# Mutating a minibinder against a bacterial NIPSNAP protein

The target is a bacterial NIPSNAP domain-containing protein.

Target sequence: MAMEFLRRTALTFAAALVFANVPQLAAASEQQPAVHQLRIYEIFDNNKQAFHERFRDHAMRIMAKYDFKIVAQWETRHEGRTEFVYLLQWPDRATLTDRWAKFMADQEWAAIKKRTAAQHGQLVGNIEDRVLTVQDYSPTQVFQ

Starting minibinder: NEESDEDITEEEVEKLAEEVMESGNFRKLVDRIKYGGKAIEAAIKLLRKSKHPKAQELLFYILKQD

Folding the sequences together gives this model.
């Protein structure tokens, strides 16, 4: 009688521990808001056409291979420089890092950069890269 | 006649990465490897595993280039 009661009680405790660990951890891991990344490139008036052709015809396609989501891209002038600006959206920072690593290591992209440098010289100067936190009052939280 | 056109081995990438982490001249590494996808891959793989205090800073510097 007492031995069977103790064995049943022990099994009940083991089952309770398993249930307590799984559901709480899963519920606590809700996804972060989208991560935005702003890239600001210095480009040069004498060869910016070659830059735009490379970005439009090659970079965007290879970026798509690695799940880059390009929200928009612009050209502007700022303090006497021509700048190319584009906005990326990521599900999280870990994905941003992983996909940038894969894009930078892409052999076709490396070959294209080498070819355009030989044909046109340097296409890109200084780069600013800013990871942005979406504000909850922003009219758009996630771009489709 | 650019040095970035020469083949660079993974061992040479590792040595140069350690050098630039000591000197702080991160651009020297990037300029050497920027046209070599295998060289860039080797650098990223090395730096992800490195315990050097500057390794993550150099990794993110590489990932933010053209």
């Amino acid at each position: 009688m007492a031995m069977e009661f103790l064995r049943r009680t022990a099994l009940t405790f083991a089952a309770a521990l398993v249930f307590a660990n799984v559901p709480q951890l899963a519920a606590a891991s809700e996804q972060q808001p989208a991560v935005h990344q702003l890239r600001i490139y210095e480009i040069f008036d004498n060869n910016k056409q070659a830059f735009h052709e490379r970005f439009r015809d090659h970079a965007m396609r290879i970026m798509a291979k690695y799940d880059f989501k390009i929200v928009a891209q612009w050209e502007t002038r700022h303090e006497g420089r021509t700048e190319f600006v584009y906005l990326l959206q990521w599900p999280d920072r870990a994905t941003l890092t992983d996909r940038w690593a894969k894009f930078m290591a892409d052999q076709e992209w490396a070959a294209i950069k080498k070819r355009t440098a030989a044909q046109h010289g340097q296409l890109v100067g200084n780069i600013e890269d800013r990871v942005l936190t979406v504000q909850d009052y922003s009219p758009t939280q996630v771009f489709q | 006649n650019e040095e970035s056109d020469e083949d660079i081995t993974e061992e040479e990438v590792e040595k140069l990465a350690e050098e630039v982490m000591e000197s702080g001249n991160f651009r020297k590494l990037v300029d050497r490897i920027k046209y070599g996808g295998k060289a860039i891959e080797a650098a990223i793989k090395l730096l992800r595993k490195s315990k050097h205090p500057k390794a993550q800073e150099l990794l993110f510097y590489i990932l933010k280039q053209d």

All structures and binding effects here are model predictions, so experiments might tell a different story.

## 1. What do p.Lys34Gln and p.Lys38Glu do together?

This candidate is predicted to bind more tightly than the starting design and becomes the current lead. Binder loop residue 34, formerly just grazing the target's Lys113, now makes a backbone hydrogen bond with it, while residue 38 in helix 4 eases away from the target's Gln107. Shedding positive charge near the target's lysines may help, but neither mutation can take individual credit.

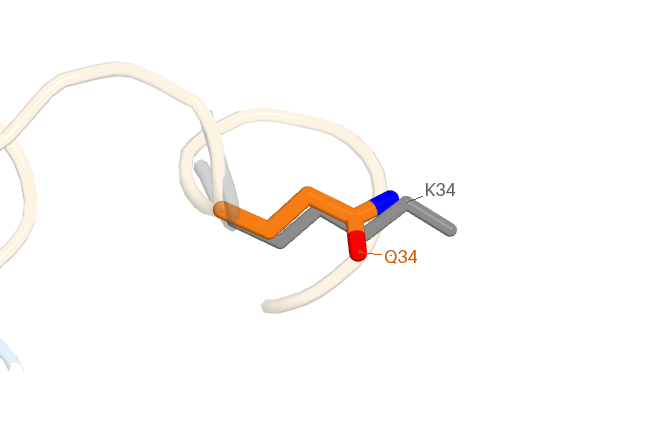
The p.Lys34Gln site, with the old side chain gray and the new one orange; target residues, blue in these close-ups, are too distant to appear here. The close-ups each come from a single predicted structure, whose polar contacts are dashed; the description keeps to bonds found in a majority of the models.

## 2. Is there room for p.Gly37Tyr?

Predicted affinity is about the same, and the current lead stays. The new ring in helix 4 rests against the target's Gln107, which glycine only brushed, but binder Glu41 loses the target's Ala105. The gain and loss may cancel.

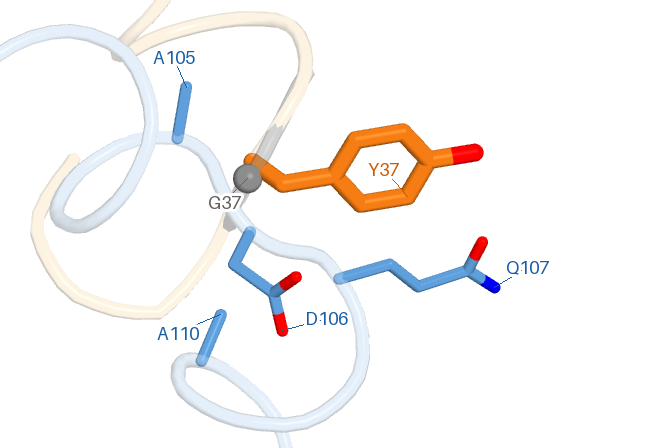
The p.Gly37Tyr site with target Ala105, Asp106, Gln107 and Ala110.

## 3. How does p.Gln34Arg fare with p.Leu63Gly?

The pair is predicted to destabilize the complex severely and is dropped. No reliable binding arrangement emerges. In the current lead, binder Gln34 hydrogen-bonds to the target's Lys113, and Leu63 in helix 5 nestles against the target's Trp100 and Ala101. Disturbing either could be responsible.

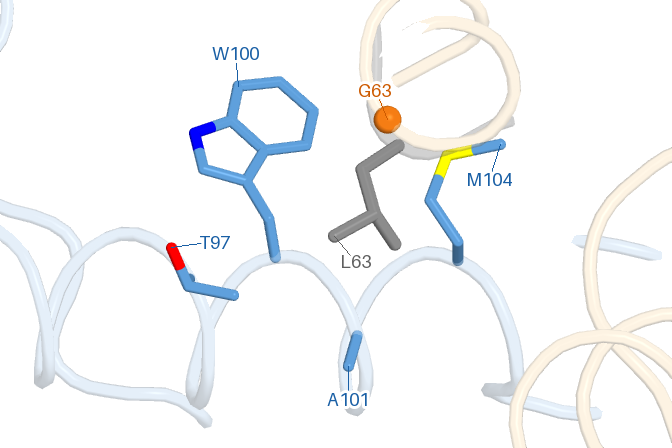
The p.Leu63Gly mutation, overlaid on the earlier pose, with target Thr97, Trp100, Ala101 and Met104.

## 4. What happens with p.Tyr35Arg and p.Gln65Met?

This candidate is predicted to bind far more weakly and is set aside. Binder loop residue Tyr35 lay across the target's Lys113, Lys114 and Ala117, whereas arginine only skims Ala110, perhaps repelled by those lysines. In the binder's tail, Met65 lacks glutamine's backbone hydrogen bond to the target's Arg39. The whole binder shifts, further obscuring each mutation's share.

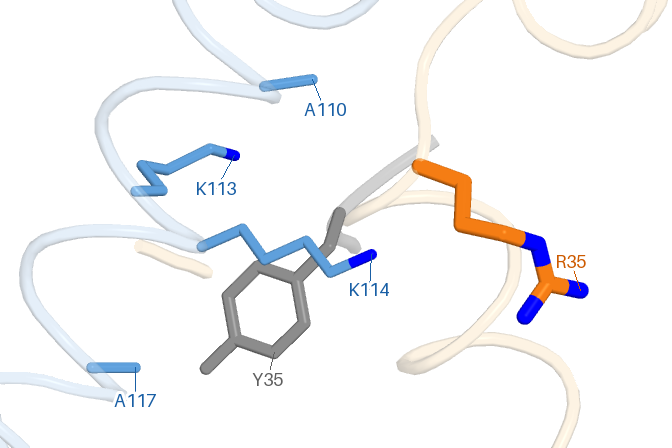
The p.Tyr35Arg site with target Ala110, Lys113, Lys114 and Ala117.

## 5. Can the tail take p.Gln65Lys and p.Asp66Asn?

Predicted affinity is much lower, so neither is kept. The model cannot place this binder with confidence. In the current lead, Gln65 bonds to the target's Arg39, and Asp66 forms a salt bridge with the target's Arg54. Adding a positive charge and removing a negative one probably suits these arginines poorly.

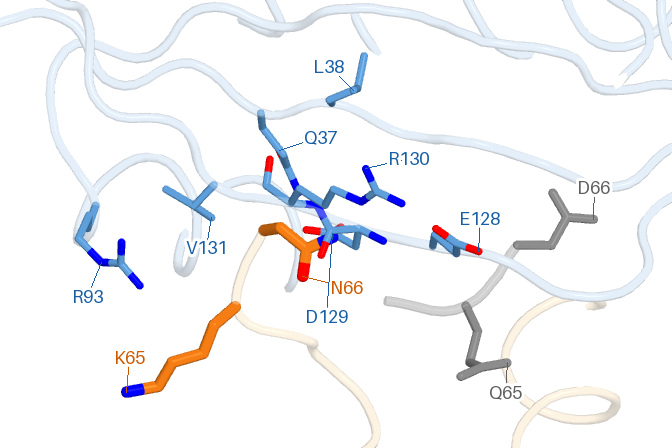
The p.Gln65Lys and p.Asp66Asn mutations, overlaid on the earlier pose, with target residues including Gln37, Glu128, Asp129 and Arg130.

## 6. What comes of p.Tyr35Leu with p.Phe60Leu?

Together they are predicted to destabilize the complex greatly, and the current lead stands. The binder moves, and neither leucine holds a lasting target contact. Binder Phe60 in helix 5 only grazed the target's Thr97, so losing Tyr35's broad contact with Lys113, Lys114 and Ala117 is the more obvious suspect. Phe60 might, however, support the binder's own fold.

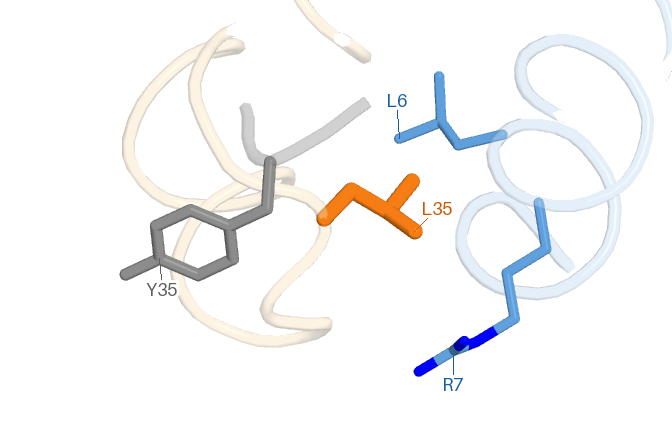
The p.Tyr35Leu site, with the old binder overlaid on the new pose, beside target Leu6 and Arg7.

## 7. How about p.Asp66Ile?

The binder is predicted to bind much more weakly, and the mutation is discarded. No dependable pose remains. Its terminal aspartate had paired with the target's Arg54, made a backbone hydrogen bond to Lys113 and leaned on Val124. Isoleucine's uncharged side chain cannot supply that salt bridge, a likely cause.

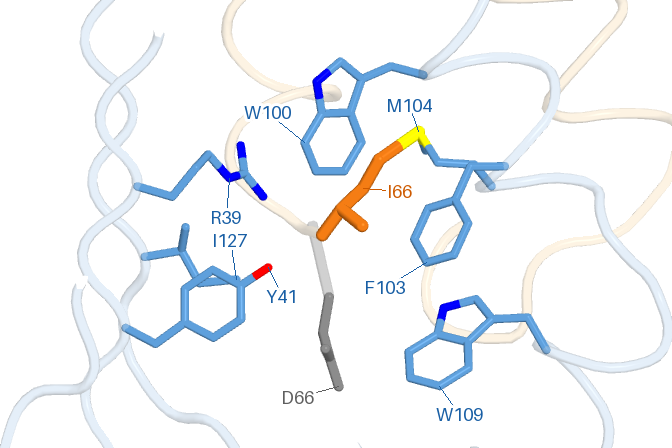
The p.Asp66Ile site with target residues including Arg39, Tyr41, Trp100 and Met104.

## 8. Does p.Asp66Leu behave differently?

Predicted affinity is again far lower, and Asp66 stays. Leucine branches farther from the backbone than isoleucine, yet it too leaves the binder without a convincing placement. All three replacements here lack a negative side chain, suggesting that charge opposite the target's Arg54 matters more than shape.

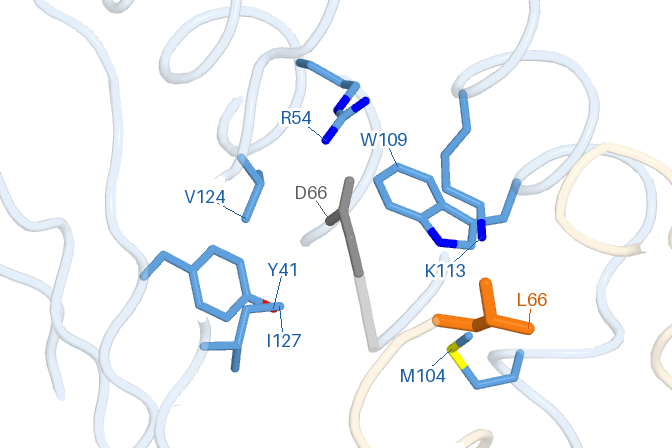
The p.Asp66Leu mutation, overlaid on the earlier pose, with target residues including Arg54, Lys113 and Val124.

## 9. What does p.Leu63Ile change?

This swap is predicted to destabilize the complex sharply and is not adopted. Isoleucine still meets the target's Trp100 and Ala101 and adds Thr97. Binder Lys64 gains a salt bridge to target Asp129, and Asp66 a hydrogen bond to target Tyr41, although Glu41 loses target Ala105. These contacts don't explain so large a drop; isoleucine's branching near the backbone may suit helix 5 less well.

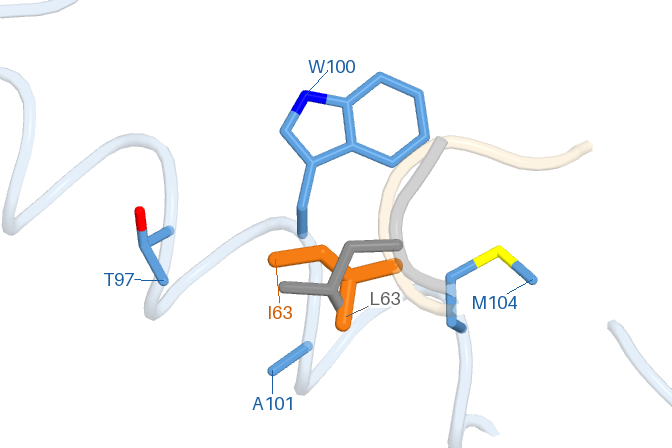
The p.Leu63Ile site with target Thr97, Trp100, Ala101 and Met104.

## 10. What does p.Leu63Gly do alone?

The candidate is predicted to bind far more weakly, so Leu63 remains. The model finds no trustworthy pose. Glycine offers no side chain to the target's Trp100 and Ala101 and tends to loosen helices. This mutation alone could account for candidate 3, leaving the effect of binder Arg34 unknown.

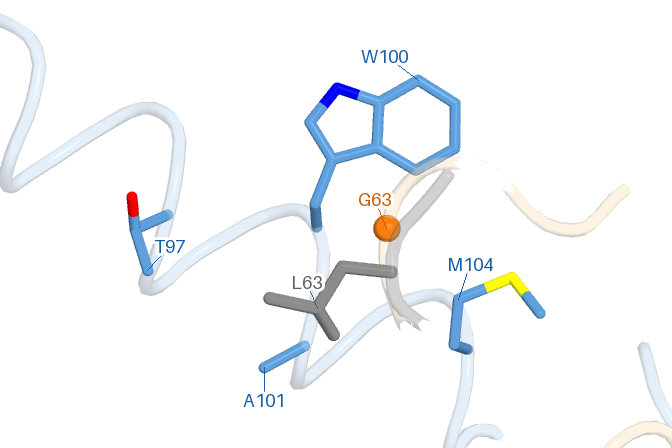
The p.Leu63Gly site with target Thr97, Trp100, Ala101 and Met104.

## 11. What follows from p.Gly36Asn?

The mutation is predicted to stabilize the complex, and this candidate becomes the current lead, retaining Gln34 and Glu38. Like glycine, the asparagine only brushes the target's Ala110, so contacts don't explain the gain. Asparagine can adopt many of glycine's turn conformations while being less flexible, which might steady the loop carrying binder Tyr35.

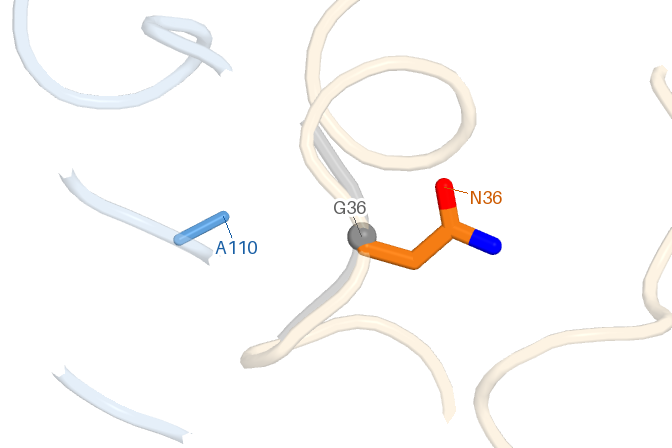
The p.Gly36Asn site with target Ala110.

## 12. Do p.Asp5Tyr and p.Glu6Gly matter?

Predicted affinity is essentially unchanged, and neither is carried forward. These helix 1 positions make no persistent target contact before or after. Binder Asp5 formed a salt bridge with the target's Lys114 in the starting design, but the current lead already does without it.

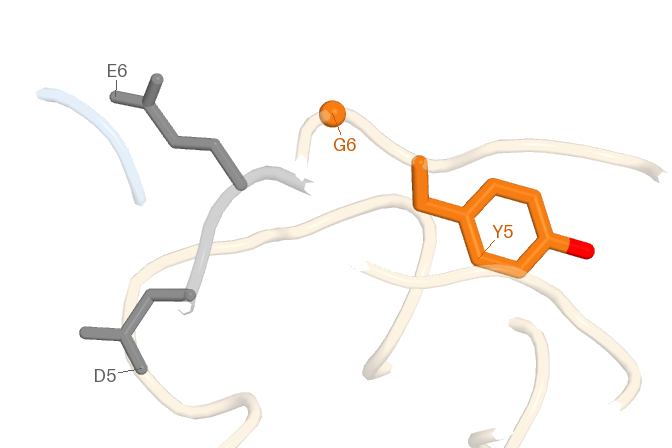
The p.Asp5Tyr and p.Glu6Gly sites, with the old binder overlaid on the new pose and no target residue close enough to draw.

## 13. What is the effect of p.Lys45Glu?

This candidate is predicted to bind about as tightly as the current lead, which stays. Neither side chain at this helix 4 position engages the target steadily, probably explaining why reversing the charge matters so little.

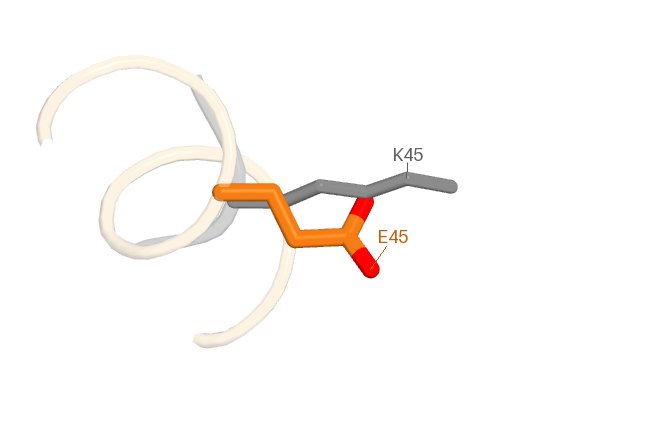
The p.Lys45Glu site, with no target residue close enough to draw.

## 14. Where does p.Gln65Leu take the design?

Predicted affinity is lower, and the mutation is left behind. Leucine preserves the backbone hydrogen bond to the target's Arg39, but binder Gln34 loses its bond to the target's Lys113. A nonpolar side chain in the tail may alter how the binder sits.

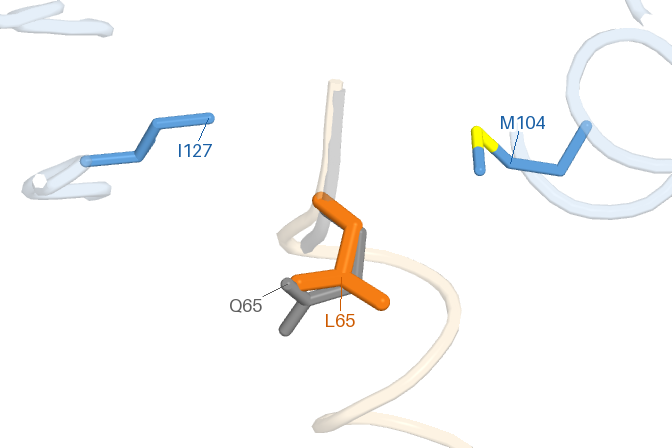
The p.Gln65Leu site with target Met104 and Ile127.

## 15. And p.Gln65Tyr?

Tyrosine is predicted to destabilize the complex considerably, so Gln65 is retained. The ring settles against the target's Ile127, and the position's backbone bond to Arg39 disappears. Binder Lys64 also reaches Ile127, while Asp66 leaves the target's Arg54 and Val124 to pair with Arg39. The bulky ring seems to rearrange the tail, and the new contacts apparently cannot compensate.

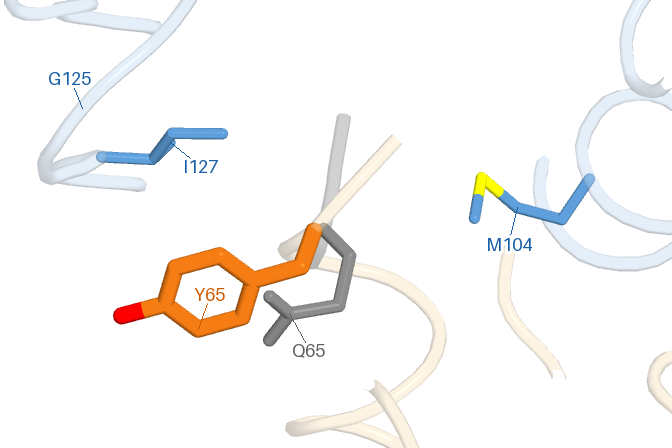
The p.Gln65Tyr site with target Met104, Gly125 and Ile127.

## 16. How do p.Gly37Ile and p.Lys64Asn combine?

The binder is predicted to bind much more weakly, and both are dropped. Binder Ile37 presses against the target's Ala105 and Gln107, which glycine only grazed. Asn64 in helix 5 keeps lysine's contacts with target Arg39 and Asp129 and adds hydrogen bonds to Gln37 and Arg39. However, binder Gln34, Tyr35 and Ile40 lose target Lys113, Ala117 and Met104, respectively. Those losses may outweigh the gains, though either mutation could cause them.

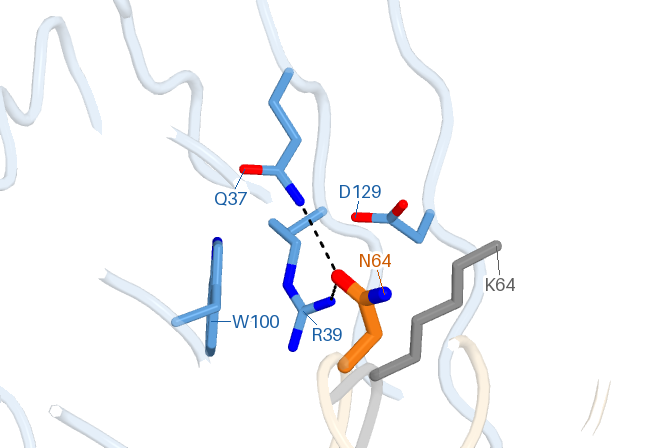
The p.Lys64Asn site with target Gln37, Arg39, Trp100 and Asp129.

## What does this target want from a binder?

The best design overall is candidate 11, carrying p.Lys34Gln, p.Gly36Asn and p.Lys38Glu. Its predicted affinity is far higher than the starting design's, and its interface is modelled with confidence.

Final sequence: NEESDEDITEEEVEKLAEEVMESGNFRKLVDRIQYNGEAIEAAIKLLRKSKHPKAQELLFYILKQD

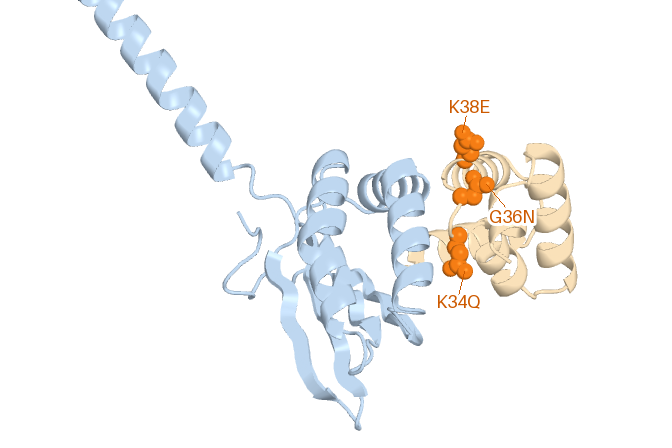
The final complex, with the target pale blue, the binder pale orange and side chains that differ from the start as orange spheres.

The predictions favor a binder ending in Leu63, Lys64, Gln65 and Asp66. Position 63 appears to need leucine's particular shape against the target's Trp100 and Ala101. Binder Lys64 and the polar Gln65 make backbone hydrogen bonds to target Arg39, while position 66 seems to need a negative side chain facing target Arg54.

In the binder's loop, the predictions favor Gln34 (tested together with Glu38), Asn36 and probably aromatic Tyr35 against the target's Lys113, Lys114 and Ala117, although Tyr35 is never replaced alone. Binder Ile40, Glu41 and Ile44, all unmutated, cover the target's Ala101, Met104 and Ala105.

The changes that the predictions disfavor are glycine or isoleucine at binder position 63, leucine or tyrosine at 65, and nonpolar side chains at 66. Extra contacts alone do not promise higher predicted affinity, especially when they come at the expense of existing ones.